Substitutions in an antibody Fv modelled against an ArsR family regulator

The target is an ArsR family transcriptional regulator from Alphaproteobacteria: MDIKQTTSAFAALSQTTRLEALRILIKSGADGMLAGDISDMMEVRQNTMSANLSVLLHAGLVRNEREGRSIRYYADFEGLRGVLAFLMEDCCGGSPEKCQPLINEIACAC

The starting Fv, with heavy chain (HC) and light chain (LC) each numbered sequentially: VH: EVKLQESGPSLVKPSQTLSLTCSVTGDSISSGQWSWIRQFPGNRLEYMGFVNSRGNALYNPSLKSRISITRDTSKNQYYLDLNSVTTEDTAVYYCANDDDDYWGQGTTVTVSS VL: DIELTQSPATLSVTPGNSVSISCRASQSLELFPEHTPLFWYQQKSHESPRLLIKYVSTLESGIPSRFSGSGSGTDFTLSINSVETEDLAVYFCQQGYNNSVTFGGGTKLEIK

All structures and binding outcomes here are computed predictions, and none has been measured.

1. Q: Should I worry that LC N99R might wreck binding? A: Yes, binding is predicted to worsen. In the parent, the best design so far, LC Asn99 of CDR-L3 hydrogen-bonds to the backbone of target Glu43 and Arg45 and rests against Val44. With arginine, the model cannot place the Fv reliably. A short amide probably fits this target loop better than a long, charged side chain.

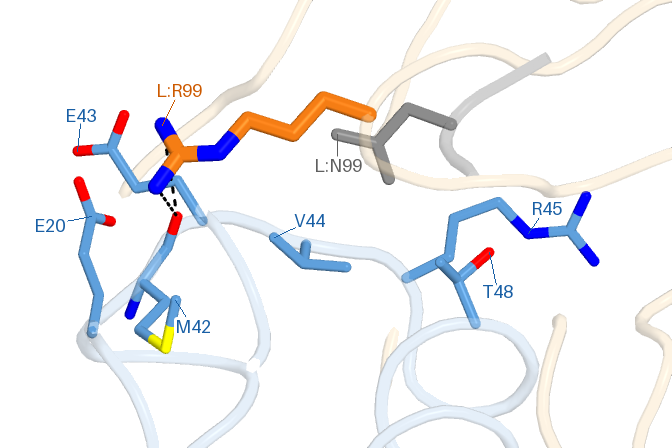
LC N99R near target Glu43, Val44 and Arg45, with the old side chain gray, the new one orange and target residues blue. Dashes in these pictures mark polar contacts in a single prediction; only those that persist from model to model count as bonds in the text.

2. Q: Say we engineer HC Q33S into the parent. Gain, loss or no real change in binding? A: A predicted loss. HC Gln33 in CDR-H1 hydrogen-bonds to target Asp40 and the backbone of Val44 and Gln46, while lying against Arg45 and Gln46. The serine candidate yields no dependable binding pose. Serine is polar too, but presumably too short to bridge these partners.

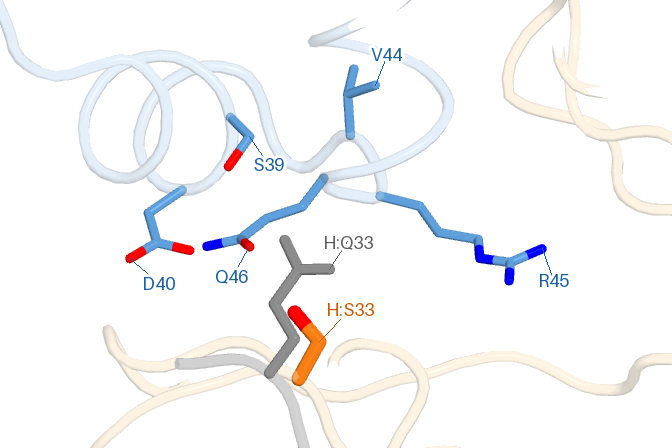
HC Q33S with target Asp40, Val44, Arg45 and Gln46.

3. Q: For the HC D99T candidate, which way does binding move? A: Predicted binding holds about level. HC Asp99 in CDR-H3 only grazes target Gln46, whereas threonine packs against it and forms a hydrogen bond. The added contact brings no evident benefit, and the parent stays.

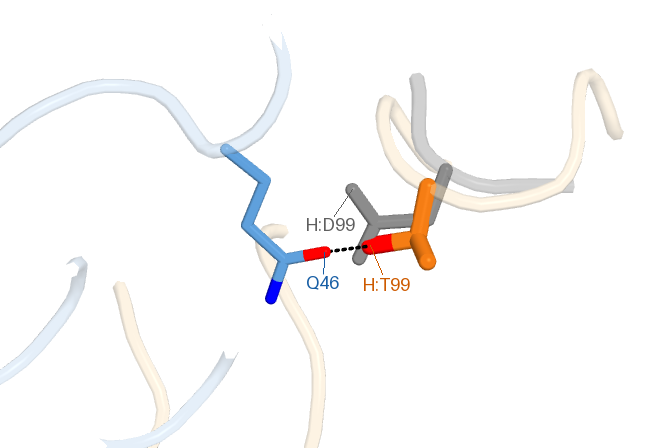
HC D99T beside target Gln46.

4. Q: Is binding worse or better with LC Y55N? A: Neither, by the prediction. LC Tyr55 in CDR-L2 hydrogen-bonds to target Asn47, which the shorter asparagine hardly reaches. Elsewhere, the LC Gly96 backbone gains a hydrogen bond to target Arg45, while LC His35 loses its bond to target Ser54, and HC Tyr47 and LC Asn99 lose packing on the target loop. The tyrosine appears dispensable, but the parent is kept.

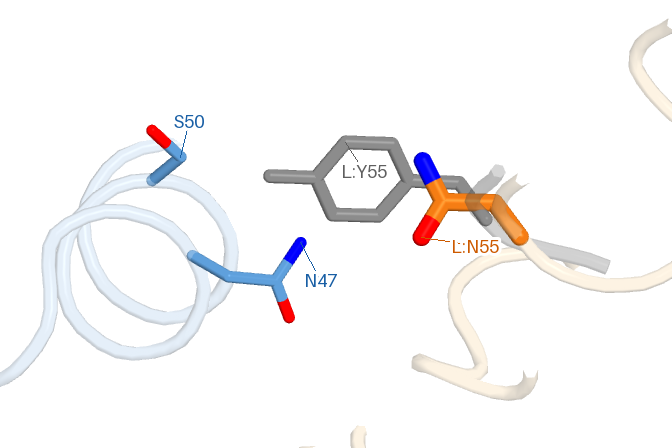
LC Y55N with target Asn47 and Ser50.

5. Q: Could LC G96H spoil binding? A: Yes, weaker binding is expected. LC Gly96 in CDR-L3 hydrogen-bonds through its backbone to target Thr48, and histidine leaves the modelled complex uncertain. Glycine may allow a close approach or a backbone shape that a bulky ring cannot.

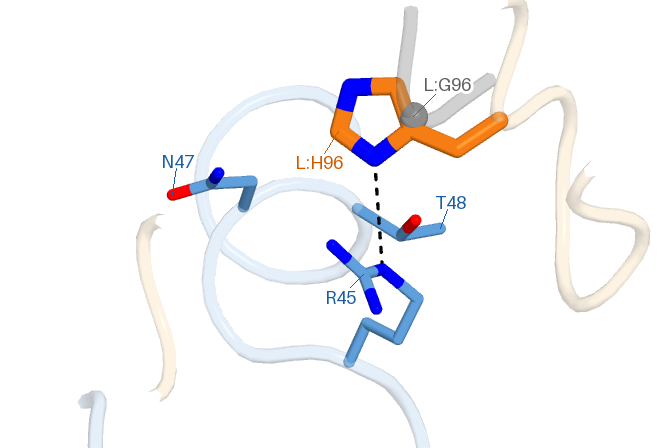
LC G96H near target Arg45, Asn47 and Thr48.

6. Q: Suppose we introduce HC N56H. Does binding gain, lose or stay put? A: No real change is predicted. At this CDR-H2 position, both asparagine and histidine hydrogen-bond to target Glu43 and pack against it, although LC Asn99 loses its packing with target Val44. Either donor seems to serve the glutamate, and the parent carries on unchanged.

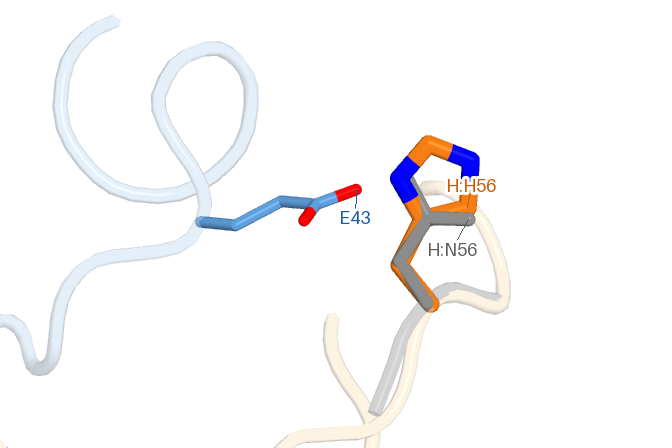
HC N56H beside target Glu43.

7. Q: In which direction, if any, does HC L58V shift binding? A: Upward: predicted binding improves. HC Leu58 in CDR-H2 just brushes target Glu43, while valine packs against it. LC Asn99 again loses contact with target Val44. The compact, branched side chain may let the glutamate settle closer. This candidate becomes the parent.

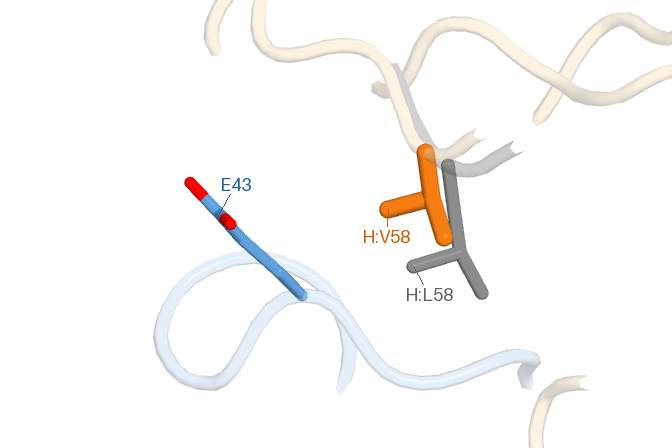
HC L58V beside target Glu43.

8. Q: Does HC S53V make binding worse or better? A: Worse, in the model. HC Ser53 in CDR-H2 hydrogen-bonds to Asp40 on a target helix, and valine can only rest against it. HC Asn52 also loses its packing there, while LC Tyr55 gains some on target Asn47. The likely cost is leaving a carboxylate facing hydrocarbon in place of a hydroxyl.

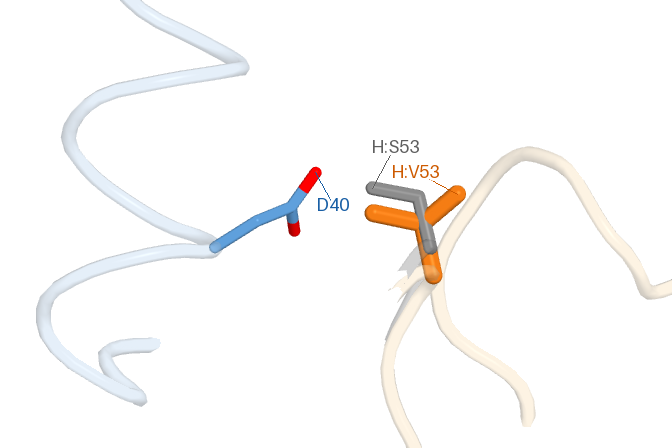
HC S53V beside target Asp40.

9. Q: Is there reason to fear for binding with LC H35N? A: Yes, it is predicted to weaken. Histidine and asparagine at this CDR-L1 position both pack against target Ala51 and Ser54 and hydrogen-bond to Ser54, so the contacts do not explain the decline.

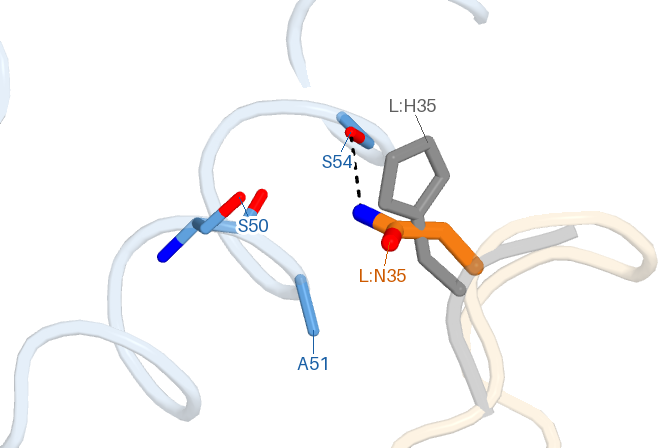
LC H35N with target Ser50, Ala51 and Ser54.

10. Q: Say we build in LC F32D. Gain, loss or no real change? A: No real change in computed binding. LC Phe32 in CDR-L1 lies against target Val55 and His58. Aspartate hydrogen-bonds to target Ser54 and His58 and packs against Ser54 and Val55. Polar bonds apparently make up for the missing ring along this helix. The parent keeps its phenylalanine.

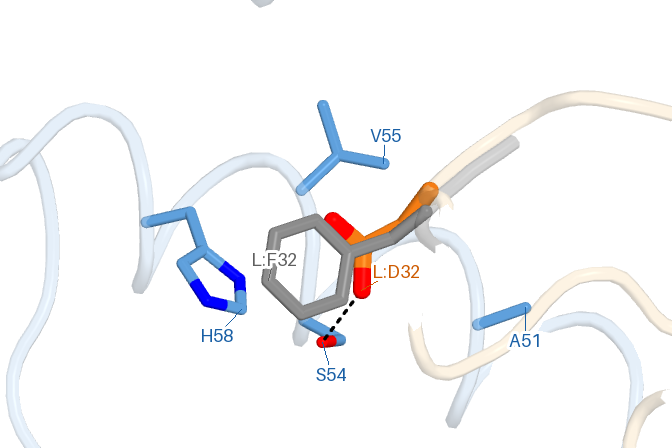
LC F32D with target Ser54, Val55 and His58.

11. Q: For the LC F39I candidate, what is the direction of any change? A: Downward: predicted binding deteriorates. LC Phe39 in CDR-L1 packs against target Asn47, but isoleucine makes no consistent contact with the target. A backbone hydrogen bond gained between LC Asn98 and target Thr48 does not compensate. The ring's reach and flat face probably matter more than hydrophobicity alone.

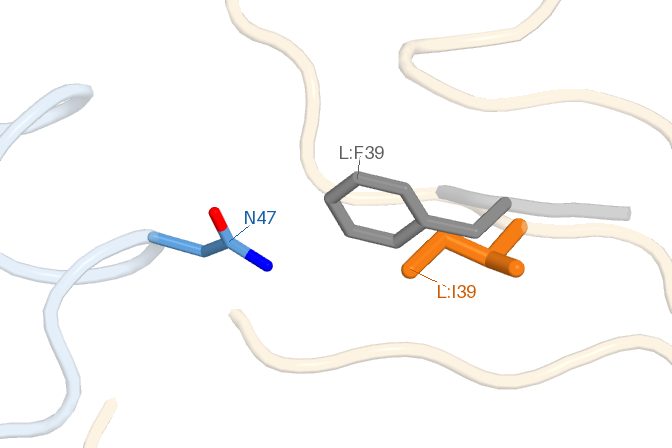
LC F39I beside target Asn47.

12. Q: Is binding better or worse with LC N99I? A: It is predicted to be worse. Isoleucine gives up the hydrogen bonds from LC Asn99 to the backbone of target Glu43 and Arg45, and finds no lasting contact of its own. Together with the arginine result, this suggests that the loop needs a side chain both short and polar.

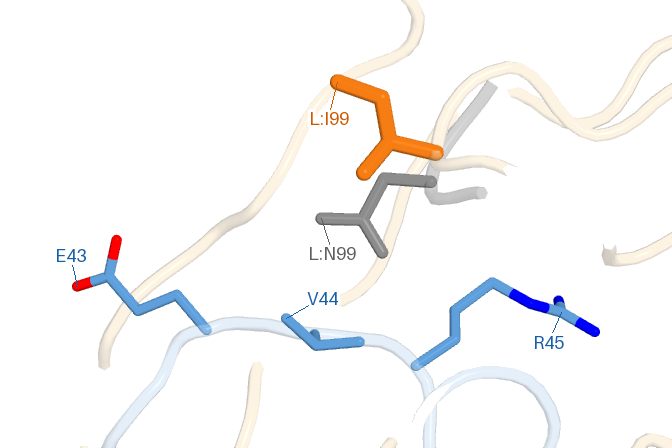
LC N99I with target Glu43, Val44 and Arg45.

13. Q: Should I be concerned that LC N98H might harm binding? A: Yes, modelled binding declines. In the parent, LC Asn98 of CDR-L3 scarcely meets target Thr48. Histidine bonds to Thr48 through its backbone, and both packs against and hydrogen-bonds to target Gln15, while LC His35 loses packing on target Ser54. That loss could contribute, but the contacts offer no clear explanation.

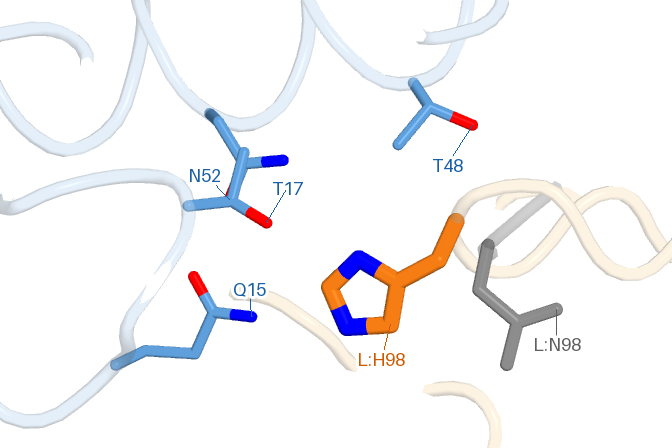
LC N98H near target Gln15 and Thr48.

14. Q: If we engineer in HC R54D, does binding gain, lose or hold? A: A large loss is predicted. HC Arg54 in CDR-H2 lies against target Asp40, and with aspartate no trustworthy pose emerges. The substitution shortens the side chain and puts negative charge beside an acidic residue, so repulsion is a plausible contributor.

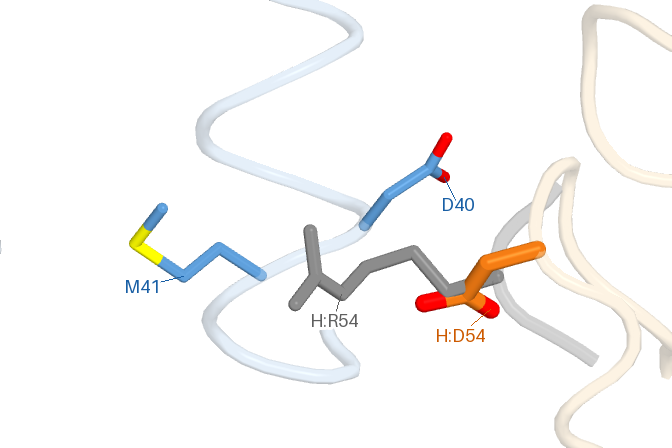
HC R54D with target Asp40 and Met41.

15. Q: Which way, if at all, does binding go with HC R54K? A: Downward in the prediction, though less steeply than with aspartate. Lysine keeps both the positive charge and the packing against target Asp40, so the contacts leave the drop unexplained. The two substitutions suggest that charge helps, and that arginine's broad guanidinium group adds something more.

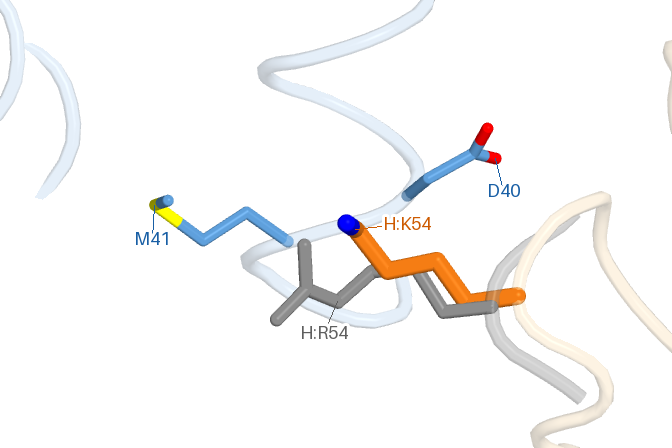
HC R54K with target Asp40 and Met41.

16. Q: Worse or better binding with HC Q33F? A: Far worse, by the prediction, and the Fv cannot be positioned with confidence. Phenylalanine cannot make the hydrogen bonds that HC Gln33 forms with target Asp40 and the Val44 and Gln46 backbone, and it may crowd the site. Since serine also fares poorly, both length and polarity appear necessary.

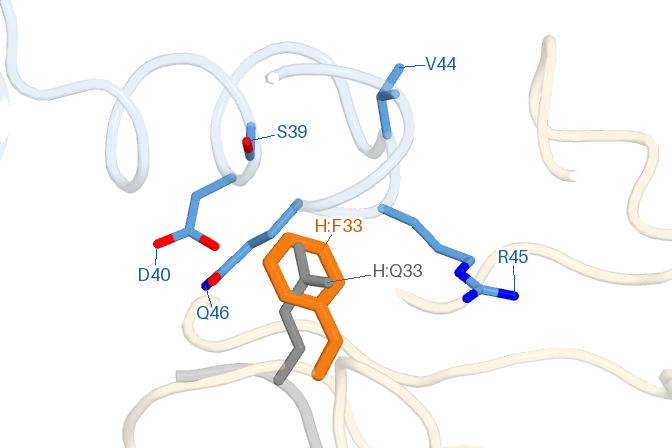
HC Q33F with target Asp40, Val44, Arg45 and Gln46.

17. Q: Should I worry that LC P37V might wreck binding? A: No, it is predicted to enhance it. In the current parent, LC Pro37 of CDR-L1 has no stable target contact. Valine lightly touches target Asn47, Thr48 and Ala51, while HC Tyr47 loses packing on target Arg45. Such faint contacts explain little, though removing proline might let the loop fit better. This candidate is the new parent.

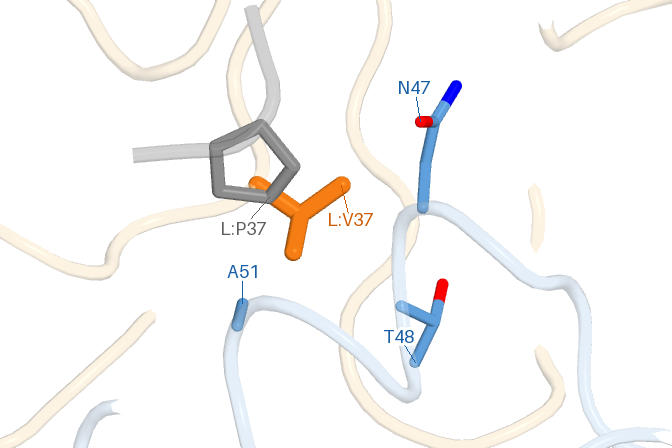
LC P37V with target Asn47, Thr48 and Ala51.

18. Q: Say we make LC V101A. Gain, loss or no real change? A: A predicted gain. Both side chains at this CDR-L3 position pack against target Arg45. With alanine, HC Tyr47 regains its packing on Arg45, and HC Ser53 adds a backbone hydrogen bond to target Asp40. Meanwhile, HC Arg54 loses packing on target Met41, as does HC Asn56 on target Glu43. The smaller side chain may give the target arginine room to settle between the chains. The substitution is kept.

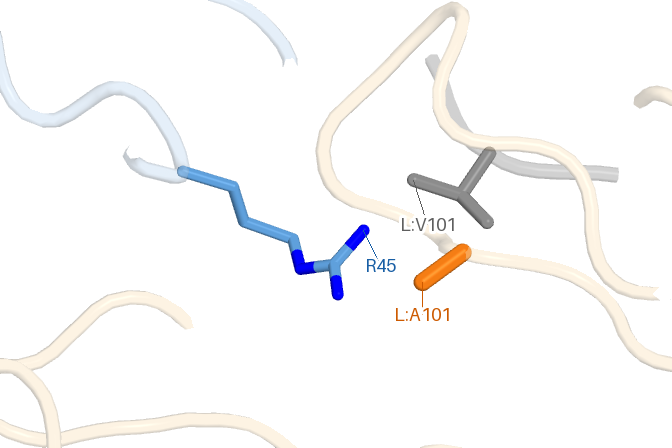
LC V101A beside target Arg45.

The best design carries HC L58V+LC P37V+LC V101A. It is predicted to bind far better than the start, with moderate confidence in its modelled interface. Its sequence is: VH: EVKLQESGPSLVKPSQTLSLTCSVTGDSISSGQWSWIRQFPGNRLEYMGFVNSRGNAVYNPSLKSRISITRDTSKNQYYLDLNSVTTEDTAVYYCANDDDDYWGQGTTVTVSS VL: DIELTQSPATLSVTPGNSVSISCRASQSLELFPEHTVLFWYQQKSHESPRLLIKYVSTLESGIPSRFSGSGSGTDFTLSINSVETEDLAVYFCQQGYNNSATFGGGTKLEIK

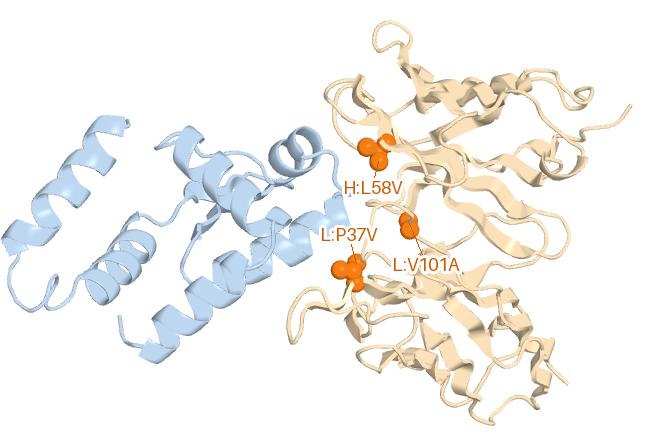
The whole final complex, with the target pale blue, the binder pale orange and side chains that differ from the start shown as orange spheres.

The predictions favor an interface centered on target Asp40 through Thr48. The target backbone there is best served by amides of the right length, HC Gln33 and LC Asn99. Target Asp40 favors the hydroxyl of HC Ser53 and the arginine at HC position 54, with HC Asn52 bonding to its backbone. Target Glu43 accepts asparagine or histidine at HC position 56, next to a compact HC Val58. Target Arg45 forms a salt bridge with HC Asp98 and lies against HC Tyr47, HC Phe50 and LC Ala101, where the smaller side chain is preferred.

Along the target helix that follows, the predictions favor the LC Phe39 ring against Asn47, LC Gly96 at Thr48, LC Val37 nearby and LC His35 at Ser54. HC position 99 and LC positions 32 and 55 each tolerate the one alternative tried. The models argue against negative charge or a nonpolar replacement beside target Asp40, losing either backbone-binding amide, and placing histidine at LC position 96 or 98. Extra hydrogen bonds alone do not assure better predicted binding, and even lysine for arginine can weaken it.